The target is the Tol-pal system protein YbgF from a Gemmatimonadota bacterium, possibly just one domain of it: MDTSRGGAGVPVGPSGNPAGPGPEQMYDLAYQQYRASRYGTARLGFREFLRLFPTNERAPDALYFIGESLAGENADSAAAVYQQVVKTYPTSPRAPAALYKLGFLAEQRGNKAGARTYYARVIADYPRAPEANLARDKLQRLGR

The starting binder is a 112-residue nanobody: EVQLVESGGGLVQAGGSLRLSCVASGIDISNRIMAWYRQPPGNERDWVATISSDGTSYADSVKGRFTVSRDNAKNTLYLQMNSLEPEDTATYYCWDFRDSIWGQGTLVTVSS

Structure prediction before any mutation:
Amino acid sequence: MDTSRGGAGVPVGPSGNPAGPGPEQMYDLAYQQYRASRYGTARLGFREFLRLFPTNERAPDALYFIGESLAGENADSAAAVYQQVVKTYPTSPRAPAALYKLGFLAEQRGNKAGARTYYARVIADYPRAPEANLARDKLQRLGR
Amino acid sequence: EVQLVESGGGLVQAGGSLRLSCVASGIDISNRIMAWYRQPPGNERDWVATISSDGTSYADSVKGRFTVSRDNAKNTLYLQMNSLEPEDTATYYCWDFRDSIWGQGTLVTVSS
Repeated sequence: MDTSRGGAGVPVGPSGNPAGPGPEQMYDLAYQQYRASRYGTARLGFREFLRLFPTNERAPDALYFIGESLAGENADSAAAVYQQVVKTYPTSPRAPAALYKLGFLAEQRGNKAGARTYYARVIADYPRAPEANLARDKLQRLGR
Repeated sequence: EVQLVESGGGLVQAGGSLRLSCVASGIDISNRIMAWYRQPPGNERDWVATISSDGTSYADSVKGRFTVSRDNAKNTLYLQMNSLEPEDTATYYCWDFRDSIWGQGTLVTVSS
């Protein structure tokens, strides 16, 4: 019997789950909306996932893709979400990705000093992550 | 479902050449940040090359010998490896930054 709070990957009971799809199905539905560029719908789905399954292994991914869903519409909101990923899930593979995206957003907004600071943080805090190599390349291209 | 599938690995003599392919499905690789990594036997995964809209970059150990490229029509990332050395023996992985996806790898063995 599955004793996990917030549900596991397999539905339990005669109706499946008490109020709707389990965490895997709910995450996948939101991700499908994100892939289809339906960013508003995707954000609603990921926020509901996080509300129902806040300790699920995909929680860092869900929060990260809320940031990705905002990046083209509202850079300030996207940055706030990326900062939340780094603060809330510092050991997740999404943390170096979010930190890199903060650097990228700062760069796109003309804030070269801020971008360099974020990229340097990727390297310092996540030296073995793939994003550290991207950050090193960015720092080289931006100059010292 | 989003997948990256590497192929083209195998046994090659030192000084030889090999081209690796990474076929993507479920995503469009155009203008994405993508990279090749390799994991030598008994070692950690090391960066090899990156391709992005800003161009390409290479680890010092492979500069001048390896070339990363992509064919958007085939949705495929390539790694052309020339002048192979025994130290290039590793499992090679492709990686996509946007979705943070790794392939399962393809083994390259370079013999003396």

The site is largely helical. Binder Ile33, Trp95 and Phe97 gather around target Leu134, and binder Tyr37, Trp95 and Trp102 around target Pro130. In CDR2, Asp54 forms a salt bridge with target Lys138, while in CDR3, Asp99 hydrogen-bonds to target Tyr31. Numbering runs sequentially along each chain, with no antibody scheme.

All structures and binding effects here are computed, and none has been tested experimentally. Each round makes swaps in the best binder so far, called the reference, and is judged against it.

With R32N and S100R, the binder is expected to bind much more tightly. Position 32 makes no lasting contact before or after. In CDR3, Ser100 only grazes target Arg94, whereas Arg100 lies against target Pro93, hydrogen-bonds to its backbone and forms a salt bridge with target Glu131. The long, positive side chain is the likelier source of the gain, though this round cannot separate the swaps. Both enter the reference.

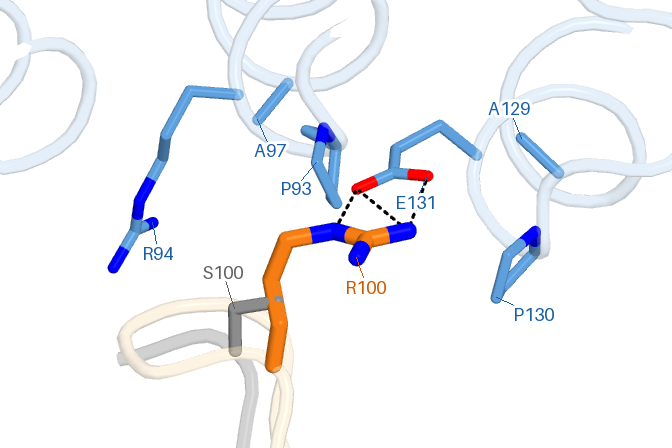
S100R near target Pro93, Arg94 and Glu131, with the old side chain gray, the new one orange and target residues blue. These views use one predicted model apiece and draw its polar contacts as dashes; the text goes by what most predictions agree on, which may be fewer bonds.

Together, D54S and S57N in CDR2 are predicted to weaken binding greatly. In the reference, Asp54 pairs with target Lys138 and Ser57 hydrogen-bonds to target Asp137. The variant cannot be placed reliably on the target, so the loss of the charge pair is only a plausible cause. Neither swap is kept.

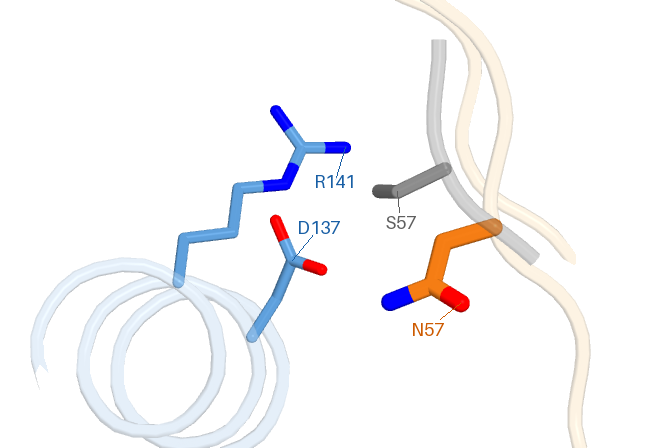
S57N beside target Asp137 and Arg141.

After G26R and T50A, predicted binding is about the same. Position 26 in CDR1 hydrogen-bonds to target Arg35 through its backbone, which either residue can do. In CDR2, the smaller Ala50 keeps little of threonine's contact with target Leu134, with no clear net cost to the pair. The reference stays.

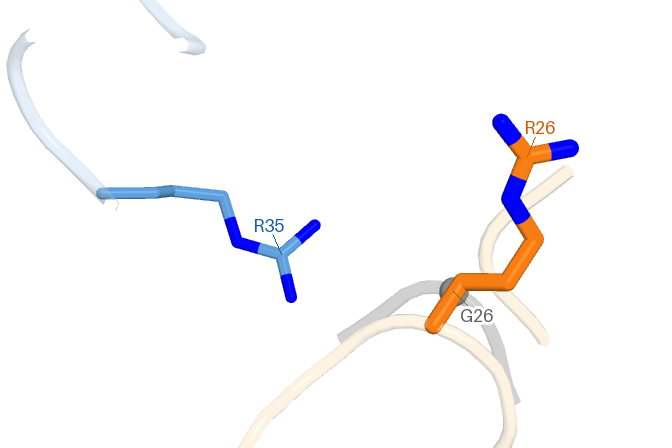
G26R beside target Arg35.

Our model suggests that F97Y and D99E in CDR3 severely hinder recognition of the target. Phe97 nestles among target Ala97, Tyr100, Lys101, Glu131 and Leu134, and Tyr97 retains only Leu134. Glu99 keeps the hydrogen bond to target Tyr31 and adds a salt bridge to target Arg35. Perhaps tyrosine's hydroxyl fits this snug patch poorly, and a new charge pair cannot repay the lost packing. Both swaps are dropped.

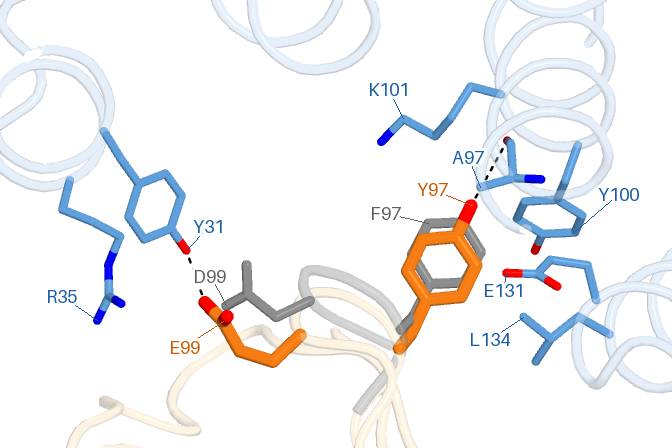
F97Y and D99E with target Tyr31, Arg35, Tyr100 and Leu134.

With D54I, D99E and R100K, the binder is expected to bind far less tightly. The old residues engage target Lys138, Tyr31 and Glu131, respectively. Isoleucine removes a charge, while the other swaps preserve charge but alter reach or shape. No dependable complex emerges to show which matters most, and the reference stands.

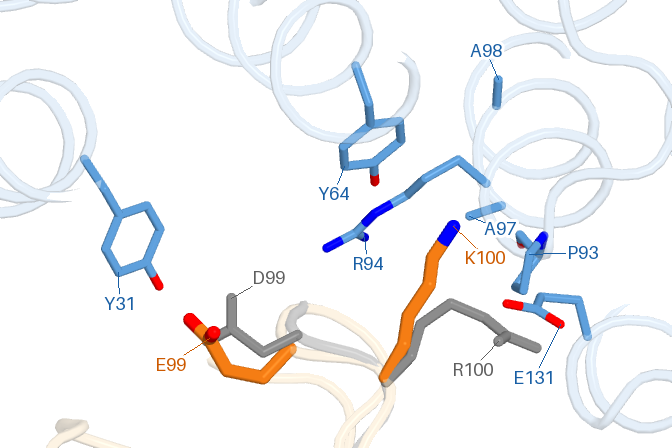
R100K and D99E laid onto the reference pose, near target Tyr31, Pro93 and Glu131.

Combining G55R, R98Q and R100A sharply weakens computed binding. Arg55 finds no steady partner. Gln98 merely brushes target Phe65 and Arg94, where Arg98 has close packing and a backbone hydrogen bond, respectively. Ala100 gives up target Pro93 and Glu131, and the bridge from binder Asp54 to target Lys138 also goes. Stripping these CDR3 contacts probably contributes, and the variant is set aside.

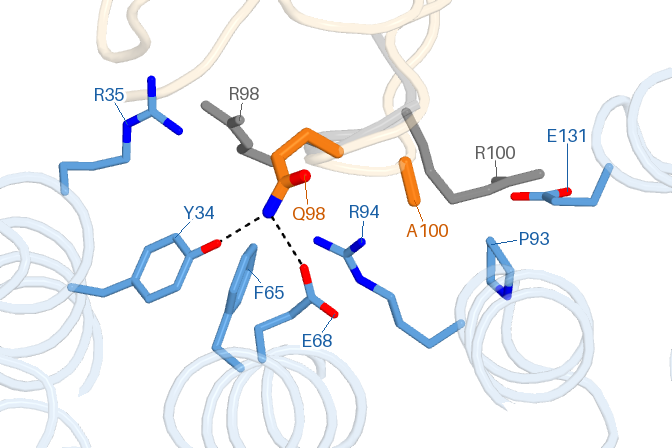
R98Q and R100A with target Phe65, Pro93, Arg94 and Glu131.

Binding after I27L, I33W and S57R is predicted to improve. In CDR1, Leu27 gains only a glancing contact with target Arg35. Position 33 trades target Leu134 for Tyr100, Lys101 and Phe104, a partly aromatic surface suited to a broad indole ring. Arg57 turns serine's hydrogen bond with target Asp137 into a salt bridge, although it approaches the target's positive Lys138 and Arg141. The credit cannot be divided here, and all three swaps join the reference.

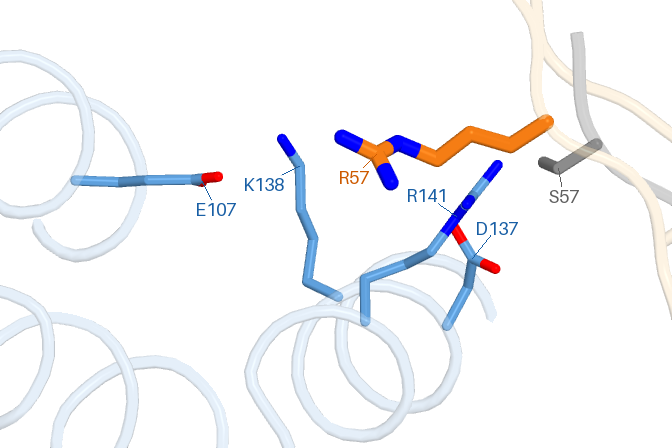
S57R among target Asp137, Lys138 and Arg141.

Modelling suggests that T50W, D54W and W95I strongly hinder recognition. Bulky rings replace Thr50, which now only skims target Leu134, and Asp54, the partner of target Lys138. Meanwhile, position 95 loses the ring that covers target Pro130 and Glu131. Crowding, lost charge or lost packing could each be responsible, but the variant's placement is too uncertain to tell. None is carried forward.

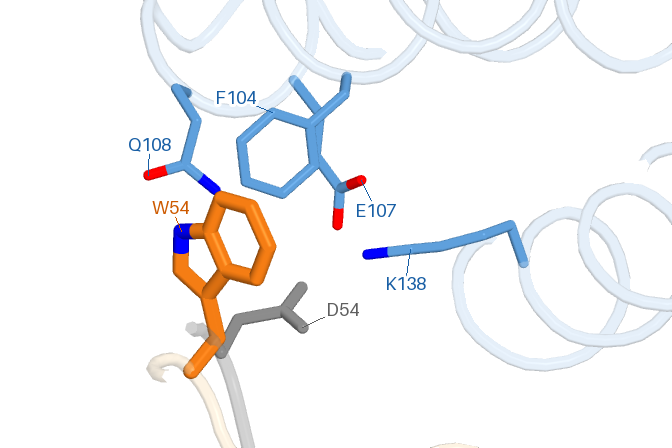
D54W laid onto the reference pose, near target Phe104, Glu107 and Lys138.

With W33L, F97L and D99E, much looser binding is expected. Leu33 reaches target Tyr100 and Leu134 but lets go of Lys101 and Phe104, and Leu97 loses target Lys101 and Leu134. Glu99 keeps its hydrogen bond and adds packing against target Tyr31 and Phe65. Leucine is hydrophobic too, so the result suggests that the size and flatness of the rings matter. The reference is unchanged.

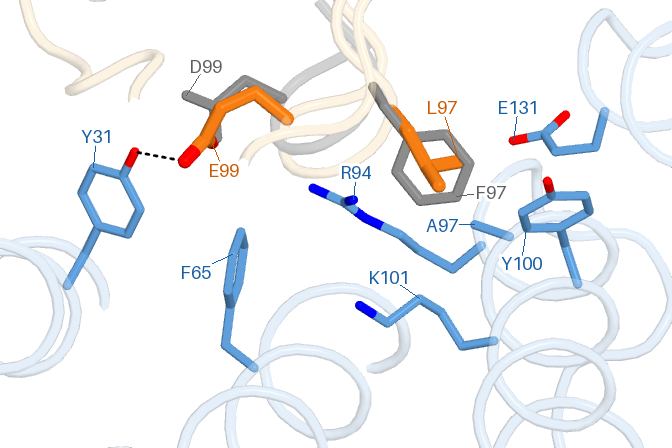
F97L and D99E with target Tyr31, Phe65, Ala97 and Lys101.

The swaps W33Y, D54E and D99Y greatly weaken predicted binding. They shrink the ring facing target Phe104, lengthen the acid paired with target Lys138, and put a large aromatic in place of the acid bonded to target Tyr31. Without a trustworthy bound structure, the contacts cannot single out a cause. All three are discarded.

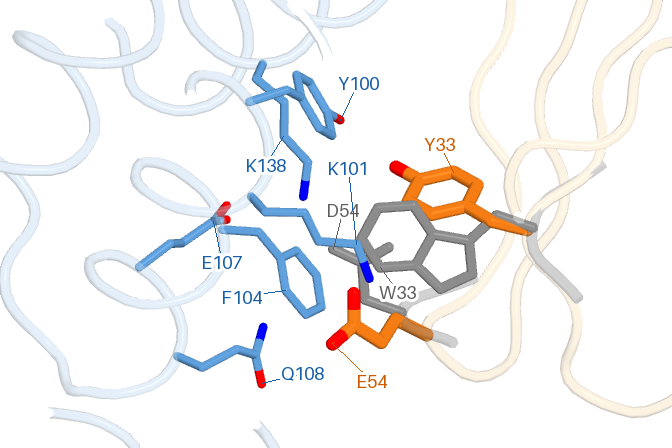
D54E and W33Y laid onto the reference pose, near target Tyr100, Phe104 and Lys138.

After G26Y, S53I and D54H, computed binding is much reduced. In the reference, the Gly26 backbone bonds to target Arg35, Ser53 grazes target Phe104, and Asp54 pairs with target Lys138. The variant has no reliable placement and is dropped. The same happens in each round so far that replaces Asp54, hinting that this short acid matters despite the nearby negative charge of target Glu107.

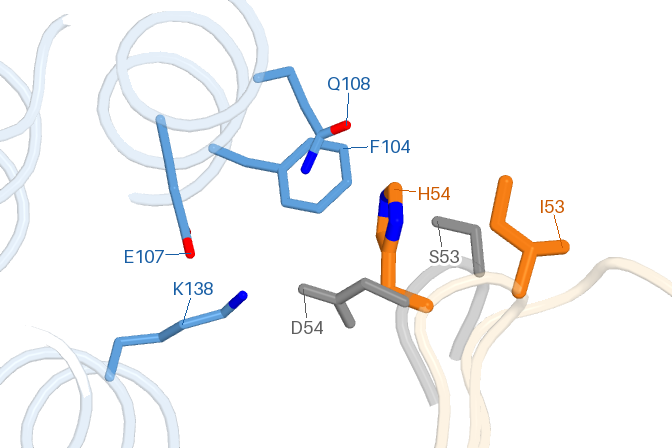
D54H and S53I laid onto the reference pose, near target Phe104, Glu107 and Lys138.

Our model suggests that R100S alone severely hinders recognition. Restoring the starting serine removes the side chain that rests on target Pro93 and pairs with target Glu131, and the complex is no longer modelled with confidence. This isolates the value of Arg100 and supports our reading of the first round. Arginine stays.

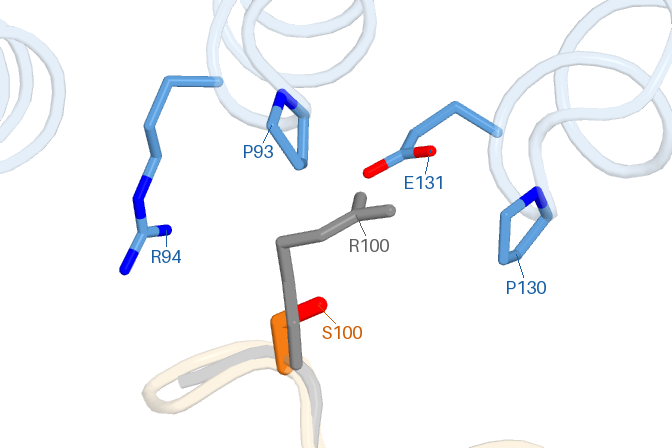
R100S laid onto the reference pose, near target Pro93 and Glu131.

With T50M, the binder is expected to bind more tightly. Threonine hardly reaches target Leu134, whereas the longer, flexible methionine settles against it, plausibly filling a hydrophobic gap. Hydrogen bonds also appear from binder Asp46, Arg57 and Arg98 to target Asn133, Tyr100 and Tyr31, respectively, so part of the benefit may be indirect. Met50 joins the reference.

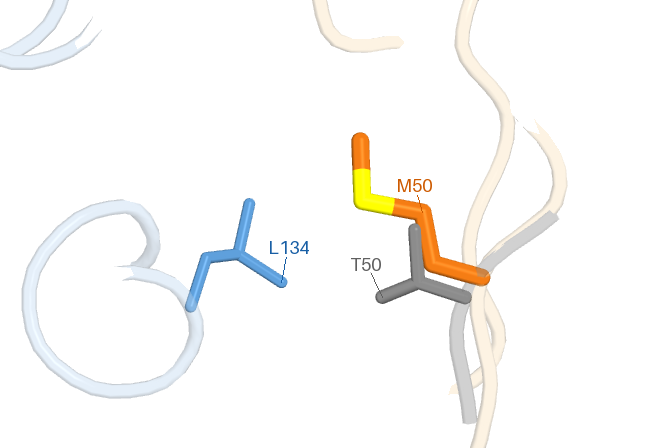
T50M beside target Leu134.

R57Q is predicted to weaken binding greatly. Arg57 forms a salt bridge with target Asp137, hydrogen-bonds to target Tyr100 and lies along target Lys138 and Arg141. The shorter, neutral glutamine holds none of these steadily. Arginine's reach and charge pairing apparently outweigh any repulsion from its positive neighbours, and it is retained.

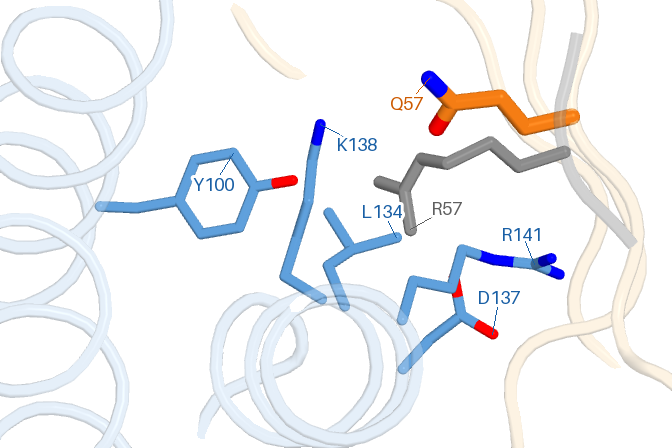
R57Q with target Tyr100, Asp137, Lys138 and Arg141.

After W33D, W95I and R98E, modelled binding falls steeply. Asp33 exchanges tryptophan's broad packing for a hydrogen bond to target Tyr100, and Ile95 keeps target Pro130 but loses Glu131. Glu98 abandons arginine's contacts around target Tyr34 and Phe65, pairing with target Lys101 while approaching the negative target Glu68. The whole binder shifts, so blame is hard to assign, though lost packing probably contributes. The reference holds.

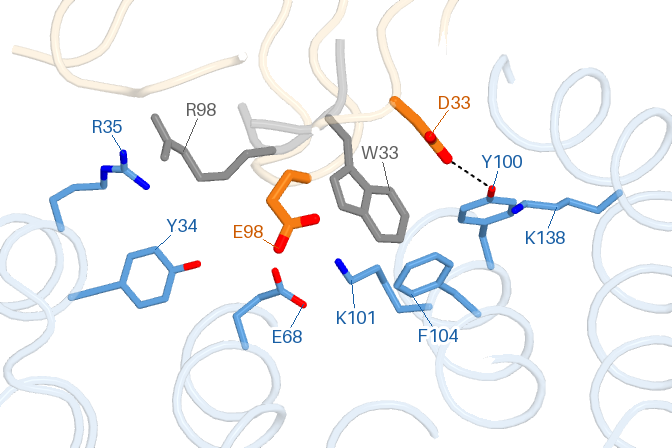
R98E and W33D with target Glu68, Tyr100, Lys101 and Phe104.

The model suggests that W33Y by itself strongly hinders recognition. Tyrosine still meets target Tyr100 but no longer Lys101 or Phe104, and binder Trp47 also loses target Leu134. Being aromatic seems insufficient here, since spanning this surface appears to take tryptophan's fused rings. Trp33 stays.

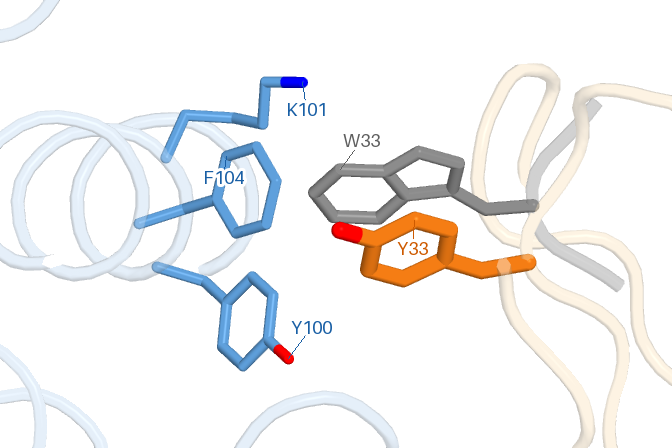
W33Y with target Tyr100, Lys101 and Phe104.

The best design overall carries I27L, R32N, I33W, T50M, S57R and S100R, and is predicted to bind far better than the start, with a confidently modelled interface: EVQLVESGGGLVQAGGSLRLSCVASGLDISNNWMAWYRQPPGNERDWVAMISSDGTRYADSVKGRFTVSRDNAKNTLYLQMNSLEPEDTATYYCWDFRDRIWGQGTLVTVSS

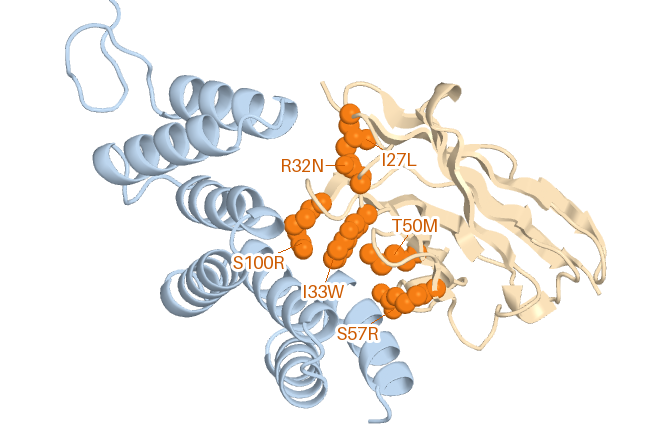
The whole final complex, with the target pale blue, the binder pale orange and side chains that differ from the start as orange spheres.

For this target, the predictions favor broad hydrophobic packing flanked by salt bridges. Single swaps give the firmest evidence. They support tryptophan at binder position 33 across target Tyr100, Lys101 and Phe104, methionine at 50 against target Leu134, and arginines at 57 and 100 facing target Asp137 and Glu131.

Less directly, because they change only alongside other residues, the predictions favor keeping binder Phe97 between target Tyr100 and Leu134, Trp95 over target Pro130, Asp54 opposite target Lys138, and Arg98 and Asp99 near target Tyr31. They argue against shrinking the interface rings, neutralizing the paired charges, or assuming that a similar residue, such as tyrosine for tryptophan, will do the same job.